Side-chain preferences of a minibinder against a peptidase C39 domain-containing protein

The starting design is a 63-residue minibinder that lays one of its strands along a strand of its target, a peptidase C39 domain-containing protein from Pseudomonadota. All structures and outcomes described here are model predictions, and none has been tested by experiment.

Target sequence: MFNDNPVVYGKIKLQSWKARRDFNIVKQDLDFSCGAASVATLLNNFYGQKLTEEEVLEKLGKEQMRASFEDMRRIMPDLGFEAKGYALSFEQLAQLKIPVIVYLKYRKDDHFSVLRGVDGNTVLLADPSPGHVSMSRAQFLEAWQTREGNLAGKILAVVPKGRDAGGDKAFFTRSPKRQTEFAVGQVKWWRAY

Starting binder sequence: PTQEEREIARFVRQLTVSLRQFGQAVAYFDPEAEDIVFYVRLAKEKNATREDVFAKVEELLNQ

Modelled complex:
């Protein structure tokens, strides 16, 4: 006997999926530019700036070297912001009310991304490589929890100097939609150049 | 496979797993049509509608 329950059928055009994935994200063009792209994405969306990856790279002055959190912090005053690095537990991360830049490492490959949403189970990234990505706490921790023994990861927090910068505060959420886990092991999600 | 192919595969897997809350679900990428295609046979005990399925798909697209 065949099952005759209703069947729902649908299609998503690849280009429509790509456009949503990349919406409002400054994508990295170079292996070493993920930090610059992350700075631009965060400042443009949450703080109303109009930066390009190239403009941030020029301010960093690193000539084909990957920027560190200290490099990013150093340029923030010239952009009208202050930045500070922190090592946080995931529980502390889940209490954030603003987006931050996160440092990720998977095996020998490191990466910077923008955390734009978090709760106890789910993380949303506005990533310079794949674009918008939703992941479980477990998936995120495999790359973020780089301080062995401390169960902590690194962030760079960025705030305006002395004034509200404007921007879209909805860029950040504390109520991300829960990602349904799949059973495969973690694979690095950002592009290797 | 290319980075884009891996990203598509990741989304297709996420879509399949997410839609299984409504019934038997399968999704795949049709490279010739450039469509991500999905089917859900609704399970009666879940009381899901076509609208629930499309709302979930929209939610996943707007991560």

The binder's second strand, from Glu34 to Leu42, pairs through backbone hydrogen bonds with the target between Leu14 and Pro6. Its first helix brings Ile8 and Phe11 against a hydrophobic patch formed by target Ile12, Leu14 and Trp17, and also reaches the target's C-terminal region. Its second helix covers target Val8 and Ile12 and ends near Arg20 and Lys177. Each mutant is built on, and compared with, the best design so far, termed the incumbent.

Mutant F29L has a lower predicted affinity for the target than the incumbent. Phe29, on the binder's first strand, rests against target Leu14, and leucine keeps that contact. Nearby, however, binder Ile36 leaves target Trp17 and meets Leu14. The smaller side chain may support the surrounding packing less well than an aromatic ring.

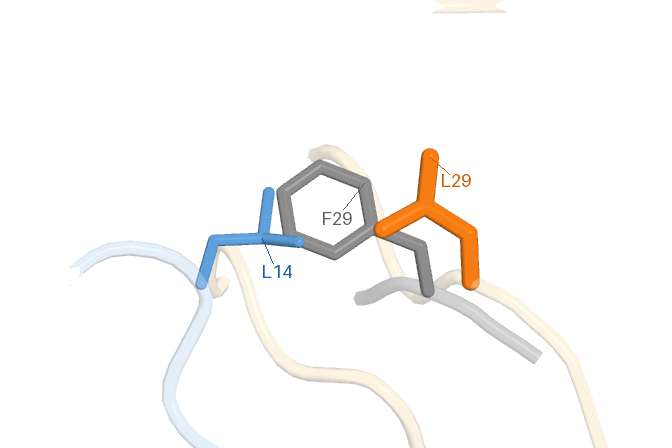
F29L beside target Leu14, with the old side chain in gray, the new one in orange and the target's residues in blue. Throughout, dashed lines are the polar contacts of just the one model drawn; the text goes by what most predictions agree on, which may be fewer bonds.

The D35T form of the binder is predicted to grip the target less tightly. Asp35, on the pairing strand, forms salt bridges with target Lys11 and Lys13. Threonine touches only Lys11, and the binder shifts on the target. Although threonine generally suits strands, it cannot offset the charge of these lysines, which probably explains the loss.

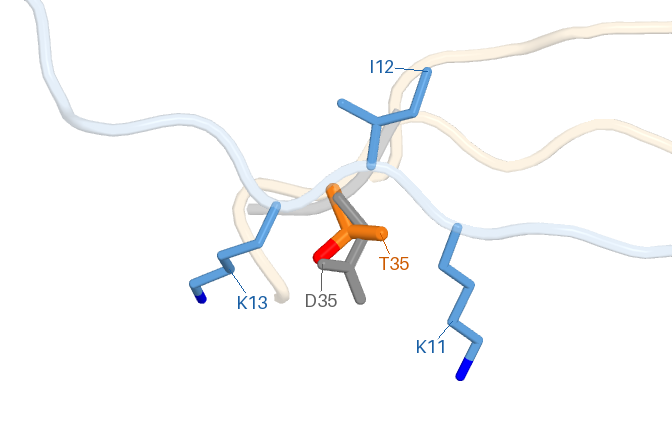
D35T near target Lys11, Ile12 and Lys13, with the old binder laid onto the new pose.

For Q3T/E4K/I8A/Q63L, the model gives greatly impaired binding. In the binder's first helix, Thr3 loses the hold that glutamine had on target Arg191 and the Trp189 backbone. Lys4 gives up a salt bridge with target Lys18 and lies against Leu14, while Ala8 is too short to reach Trp17 and only grazes Leu14. At the binder's C-terminus, Leu63 meets target Arg21 in place of Ser134. Several of these changes could be costly, and their shares cannot be separated.

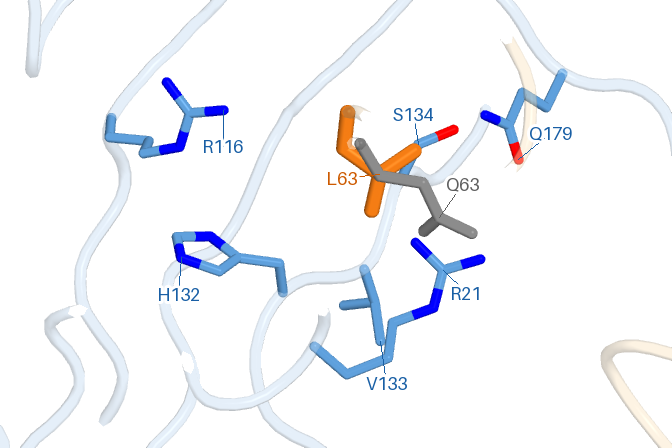
Q63L with nearby target residues, including Arg21, Arg116 and Ser134.

Mutant F29Y has a computed affinity similar to the incumbent's and is not retained. Tyrosine lies on target Leu14 as phenylalanine does, although binder Glu4 no longer packs against target Lys18. Read alongside F29L, this suggests that the ring is the useful feature at position 29 and that an added hydroxyl is tolerated.

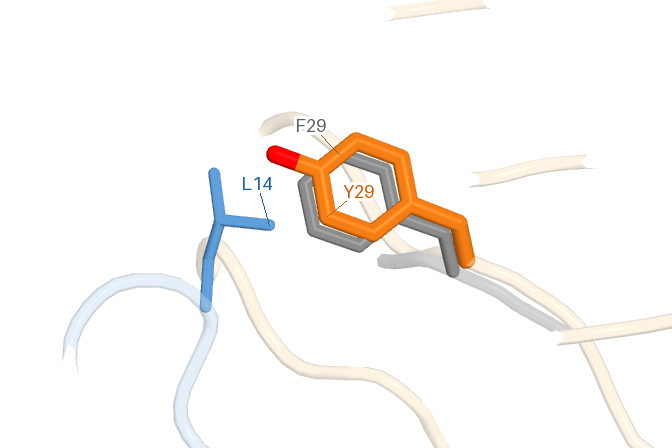
F29Y beside target Leu14.

The F11K/I36M/Y39E/A43V binder is expected to hold the target far less tightly. Binder Phe11 and Ile36 both cover target Ile12 and Trp17; Lys11 makes no lasting contact, and Met36 keeps Ile12 alone. On the pairing strand, Glu39 retains tyrosine's contacts with target Val7 and Tyr9 and adds a hydrogen bond to Tyr193, whereas Val43, in the following loop, loses alanine's faint contact with Asn5. The pose also shifts. Uncovering the hydrophobic patch is a plausible cause, though no mutation is tested alone.

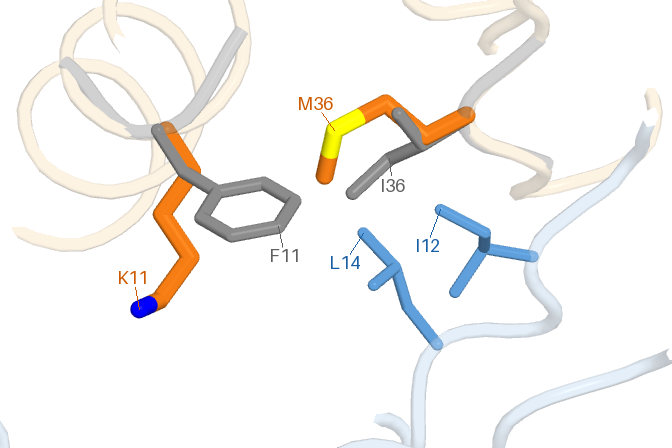
I36M and F11K near target Ile12 and Leu14, with the old binder laid onto the new pose.

Modelling of R41K/L42R/V57T/E58D indicates impaired binding. At the end of the pairing strand, Lys41 stays on target Val7 but lacks arginine's hydrogen bonds to the backbone of Asn3 and Asn5. Arg42 largely preserves the contacts of leucine. In the binder's second helix, Asp58 keeps the salt bridge with target Arg20, but the more polar Thr57 comes away from Ile12. The contacts point to positions 41 and 57, without establishing either as the cause.

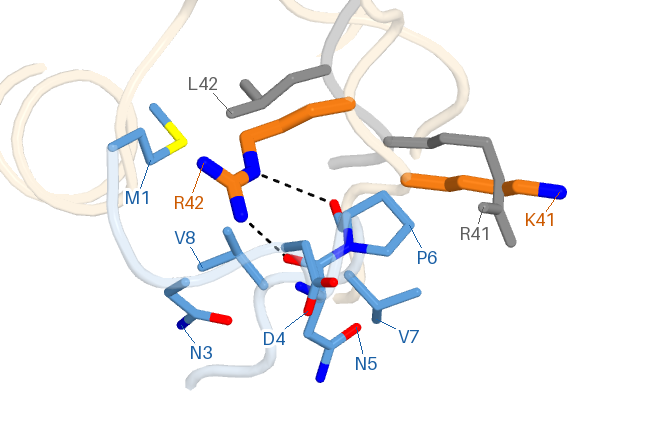
L42R and R41K along the target's N-terminal segment, including Asn3, Asn5, Pro6, Val7 and Val8.

The predicted affinity of R10Q is about the same as the incumbent's, so arginine stays. In this structure Arg10, on the binder's first helix, only brushes target Val133, Ser134 and Gln139, and glutamine is equally tentative against Ala183. Exchanging one loosely engaged, helix-compatible residue for another seems to matter little.

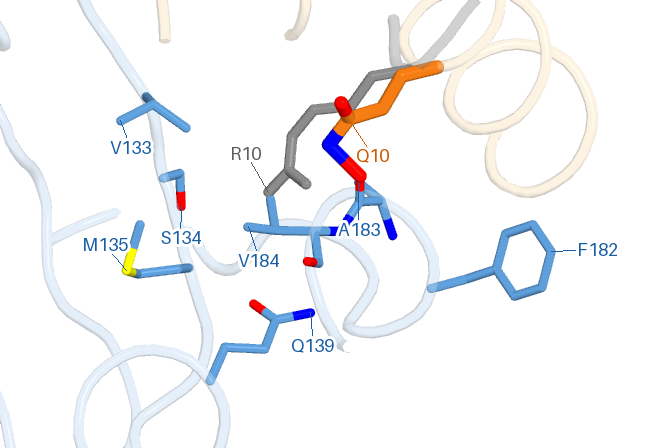
R10Q among target residues including Val133, Ser134, Gln139 and Ala183.

The K56E form is predicted to grip the target more tightly and becomes the incumbent. Lys56, on the binder's second helix, has no stable partner, whereas glutamate forms a salt bridge with target Lys177. Binder Gln63 also settles against Lys177 as Glu59 leaves it, and gains a hydrogen bond to target Ser134. Reversing the charge probably turns a mild repulsion into an attraction.

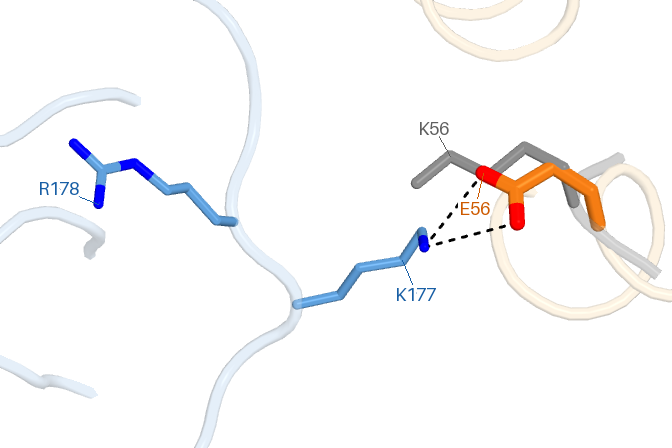
K56E beside target Lys177 and Arg178.

For R10G, the model reports impaired binding. In the new incumbent, binder Arg10 sits more closely, touching target Val133 and hydrogen bonding to Gln139 and the Ser134 backbone. Glycine makes none of these contacts, and the salt bridge from binder Glu56 disappears as well. Since glutamine was tolerated earlier, the cost may reflect glycine's missing side chain and poor helix propensity more than a need for arginine.

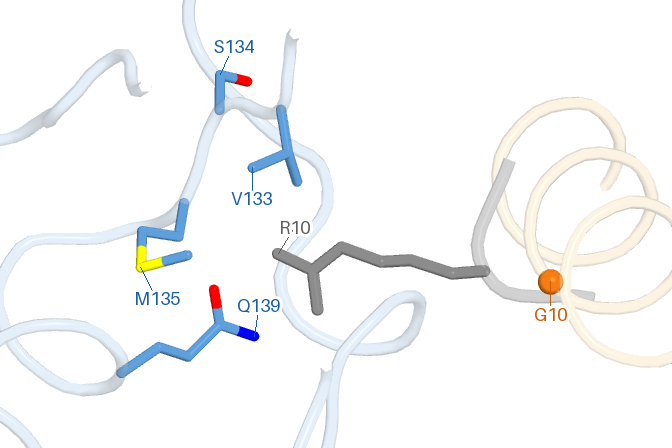
R10G near target Val133, Ser134, Met135 and Gln139.

Mutant L61E has a much lower computed affinity than the incumbent. Leu61, late in the binder's second helix, lies against target Ile12 and Arg20. Glutamate keeps both neighbours and adds a salt bridge with Arg20, but binder Phe38 loses contact with Ile12. The likely explanation is that placing a carboxylate against the hydrophobic patch costs more than the ion pair returns.

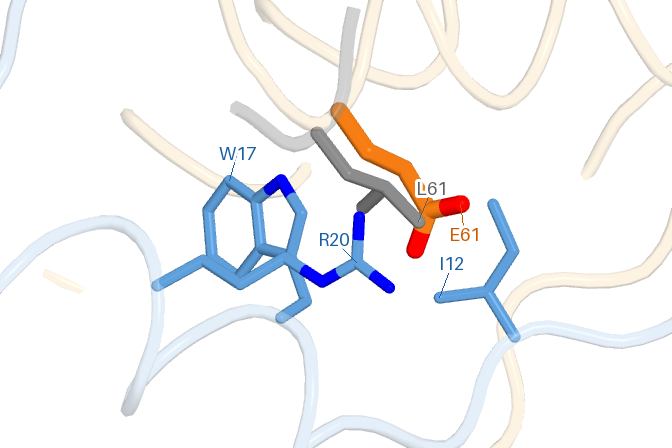
L61E beside target Ile12, Trp17 and Arg20.

The Q24P binder is expected to hold the target less tightly. Neither residue at this position in the binder's first strand makes a persistent target contact, and only a distant hydrogen bond from binder Gln3 is lost. The contacts offer little explanation, although proline, which lacks a backbone NH, may disturb the binder's own sheet.

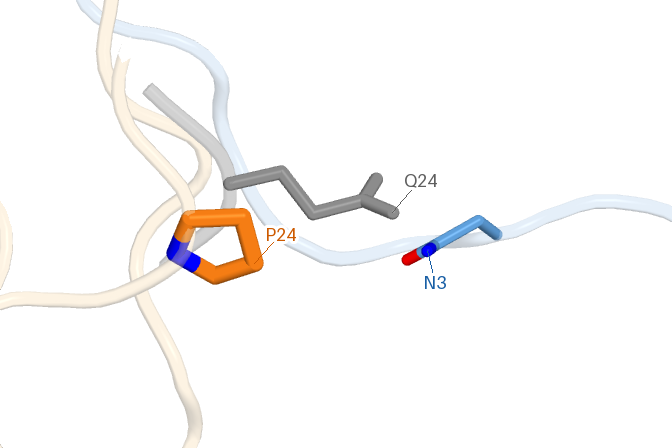
Q24P near target Asn3.

Model output for Q3E shows severely impaired binding. In the incumbent, Gln3, at the start of the binder's first helix, packs against target Arg191 and hydrogen bonds to its backbone and to Ser129. Glutamate is nearly the same shape, yet finds no lasting partner. The site may need the amide's ability to donate hydrogen bonds, which both glutamate and the shorter threonine tried earlier would struggle to reproduce.

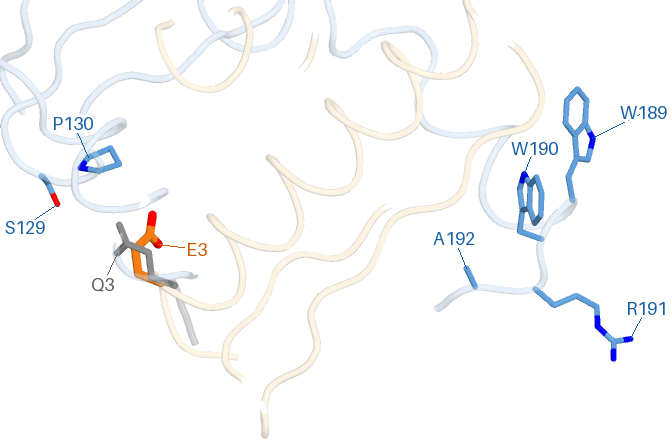
Q3E near target Ser129, Trp189, Trp190 and Arg191.

Mutant I36Q falls far below the incumbent in predicted affinity. Binder Ile36 pairs with the backbone of target Ile12 while its side chain covers Ile12 and Trp17. With glutamine, the model cannot place the binder reliably, so no new contacts can be described. A polar amide probably suits this hydrophobic site poorly and supports the strand less well than β-branched isoleucine.

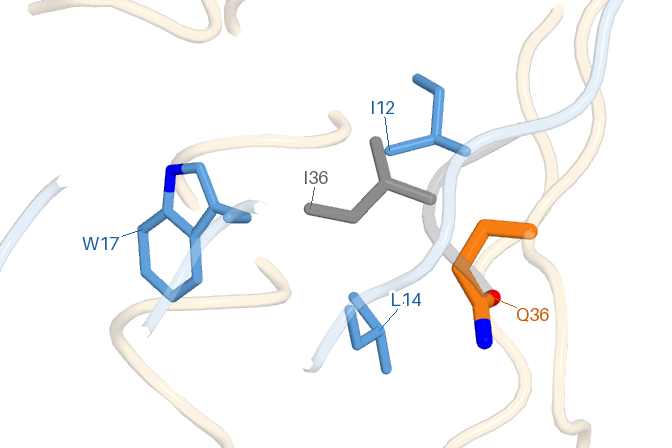
I36Q with target Ile12, Leu14 and Trp17.

The R6Q/E7W/R13W/Y39W form is predicted to grip the target much less tightly. Along the binder's first helix, Gln6 reaches target Trp189 where arginine had no partner. Trp7 exchanges the salt bridge with target Arg21 for packing that extends to Val133 and Trp190, and Trp13 spreads from Phe182 to Ala183 and Gln186. On the strand, Trp39 keeps target Val7 and Tyr9. Binder Gln3, however, loses Arg191. The added bulk may unseat the helix, but the contacts do not identify a responsible mutation.

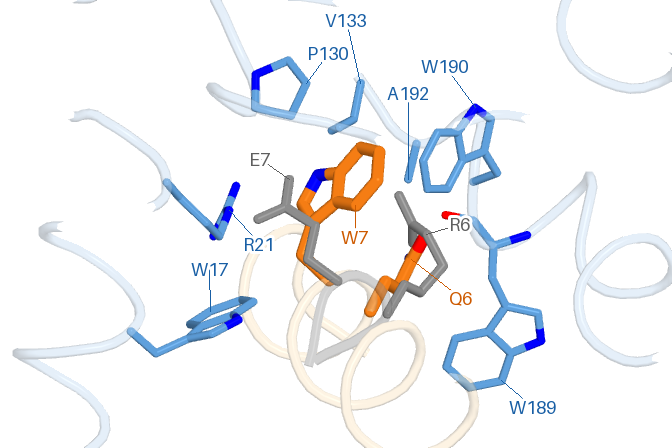
E7W and R6Q among target residues including Arg21, Pro130, Val133, Trp189 and Trp190.

For I8L, the calculation indicates impaired binding. Leucine touches target Leu14 and Trp17 just as isoleucine does, but its neighbours on the binder's first helix rearrange: Glu7 moves from target Pro130 to Trp17, and Gln3 no longer packs on Arg191. Position 8 thus appears sensitive to shape as well as hydrophobicity.

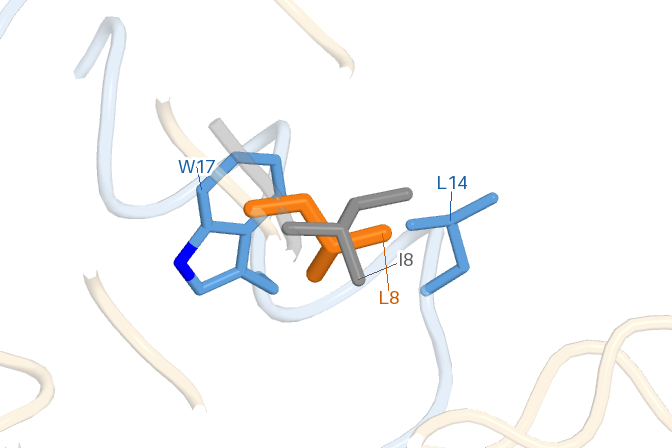
I8L beside target Leu14 and Trp17.

Mutant E7Y/R10I/R13Q/E34D has a higher predicted affinity and replaces the incumbent. Binder Tyr7 gives up the salt bridge with target Arg21 and lies against Pro130, Val133 and Trp189. Ile10 trades arginine's hydrogen bonds for a nonpolar contact with target Val184, and Gln13 stays on Phe182. Asp34 preserves the backbone pairing with target Leu14 and also packs against it. Binder Gln14 now engages target Arg178 and Gln179. A closer fit to the target's C-terminal region may underlie the gain, which belongs to the set as a whole.

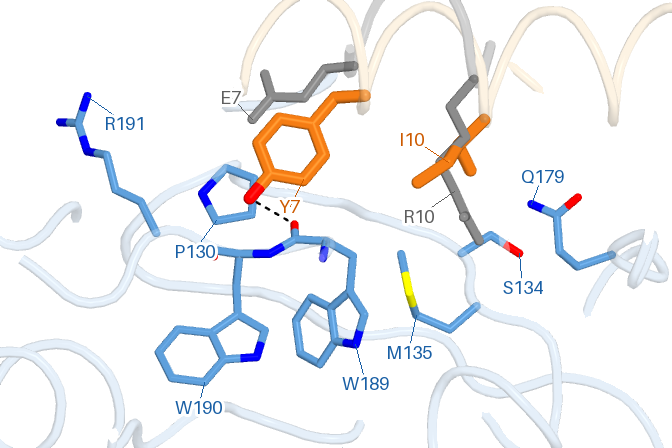
E7Y and R10I among target residues including Pro130, Ser134, Gln179 and Trp189.

The best design overall therefore carries E7Y/R10I/R13Q/E34D/K56E. It is predicted to bind far better than the starting design, and its interface is modelled with confidence.

Final binder sequence: PTQEERYIAIFVQQLTVSLRQFGQAVAYFDPEADDIVFYVRLAKEKNATREDVFAEVEELLNQ

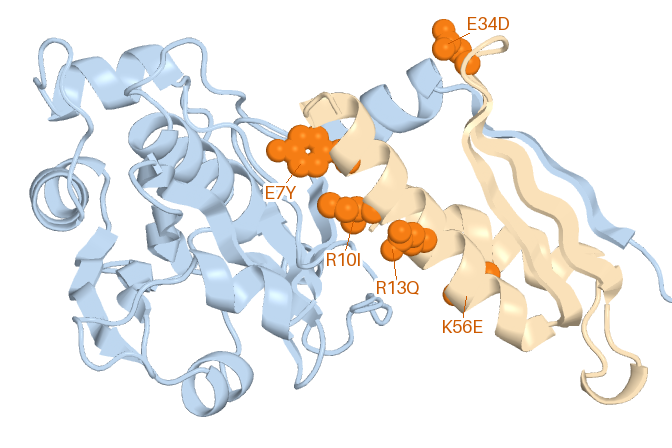
The final complex, with the target in pale blue, the binder in pale orange and the side chains that differ from the start as orange spheres.

The predictions favor a binder that pairs with the target's strand from Pro6 to Leu14 and covers Ile12, Leu14 and Trp17 with nonpolar side chains. Isoleucine is preferred at binder positions 8 and 36, an aromatic ring at 29 and leucine at 61, with Phe11 and Val57 supported only by combined mutants. Around this core, the model favors acidic residues at 35, facing target Lys11 and Lys13, and at 56, facing Lys177, together with glutamine at 3. Tyr7 and Ile10 suit the nonpolar surface around target Pro130, Val184 and Trp189, though only as part of a group.

The same predictions argue against polar or charged residues in the core, even where a salt bridge is available, and against glutamate at binder position 3, glycine at 10, proline at 24 and the tryptophan-rich combination at 7, 13 and 39.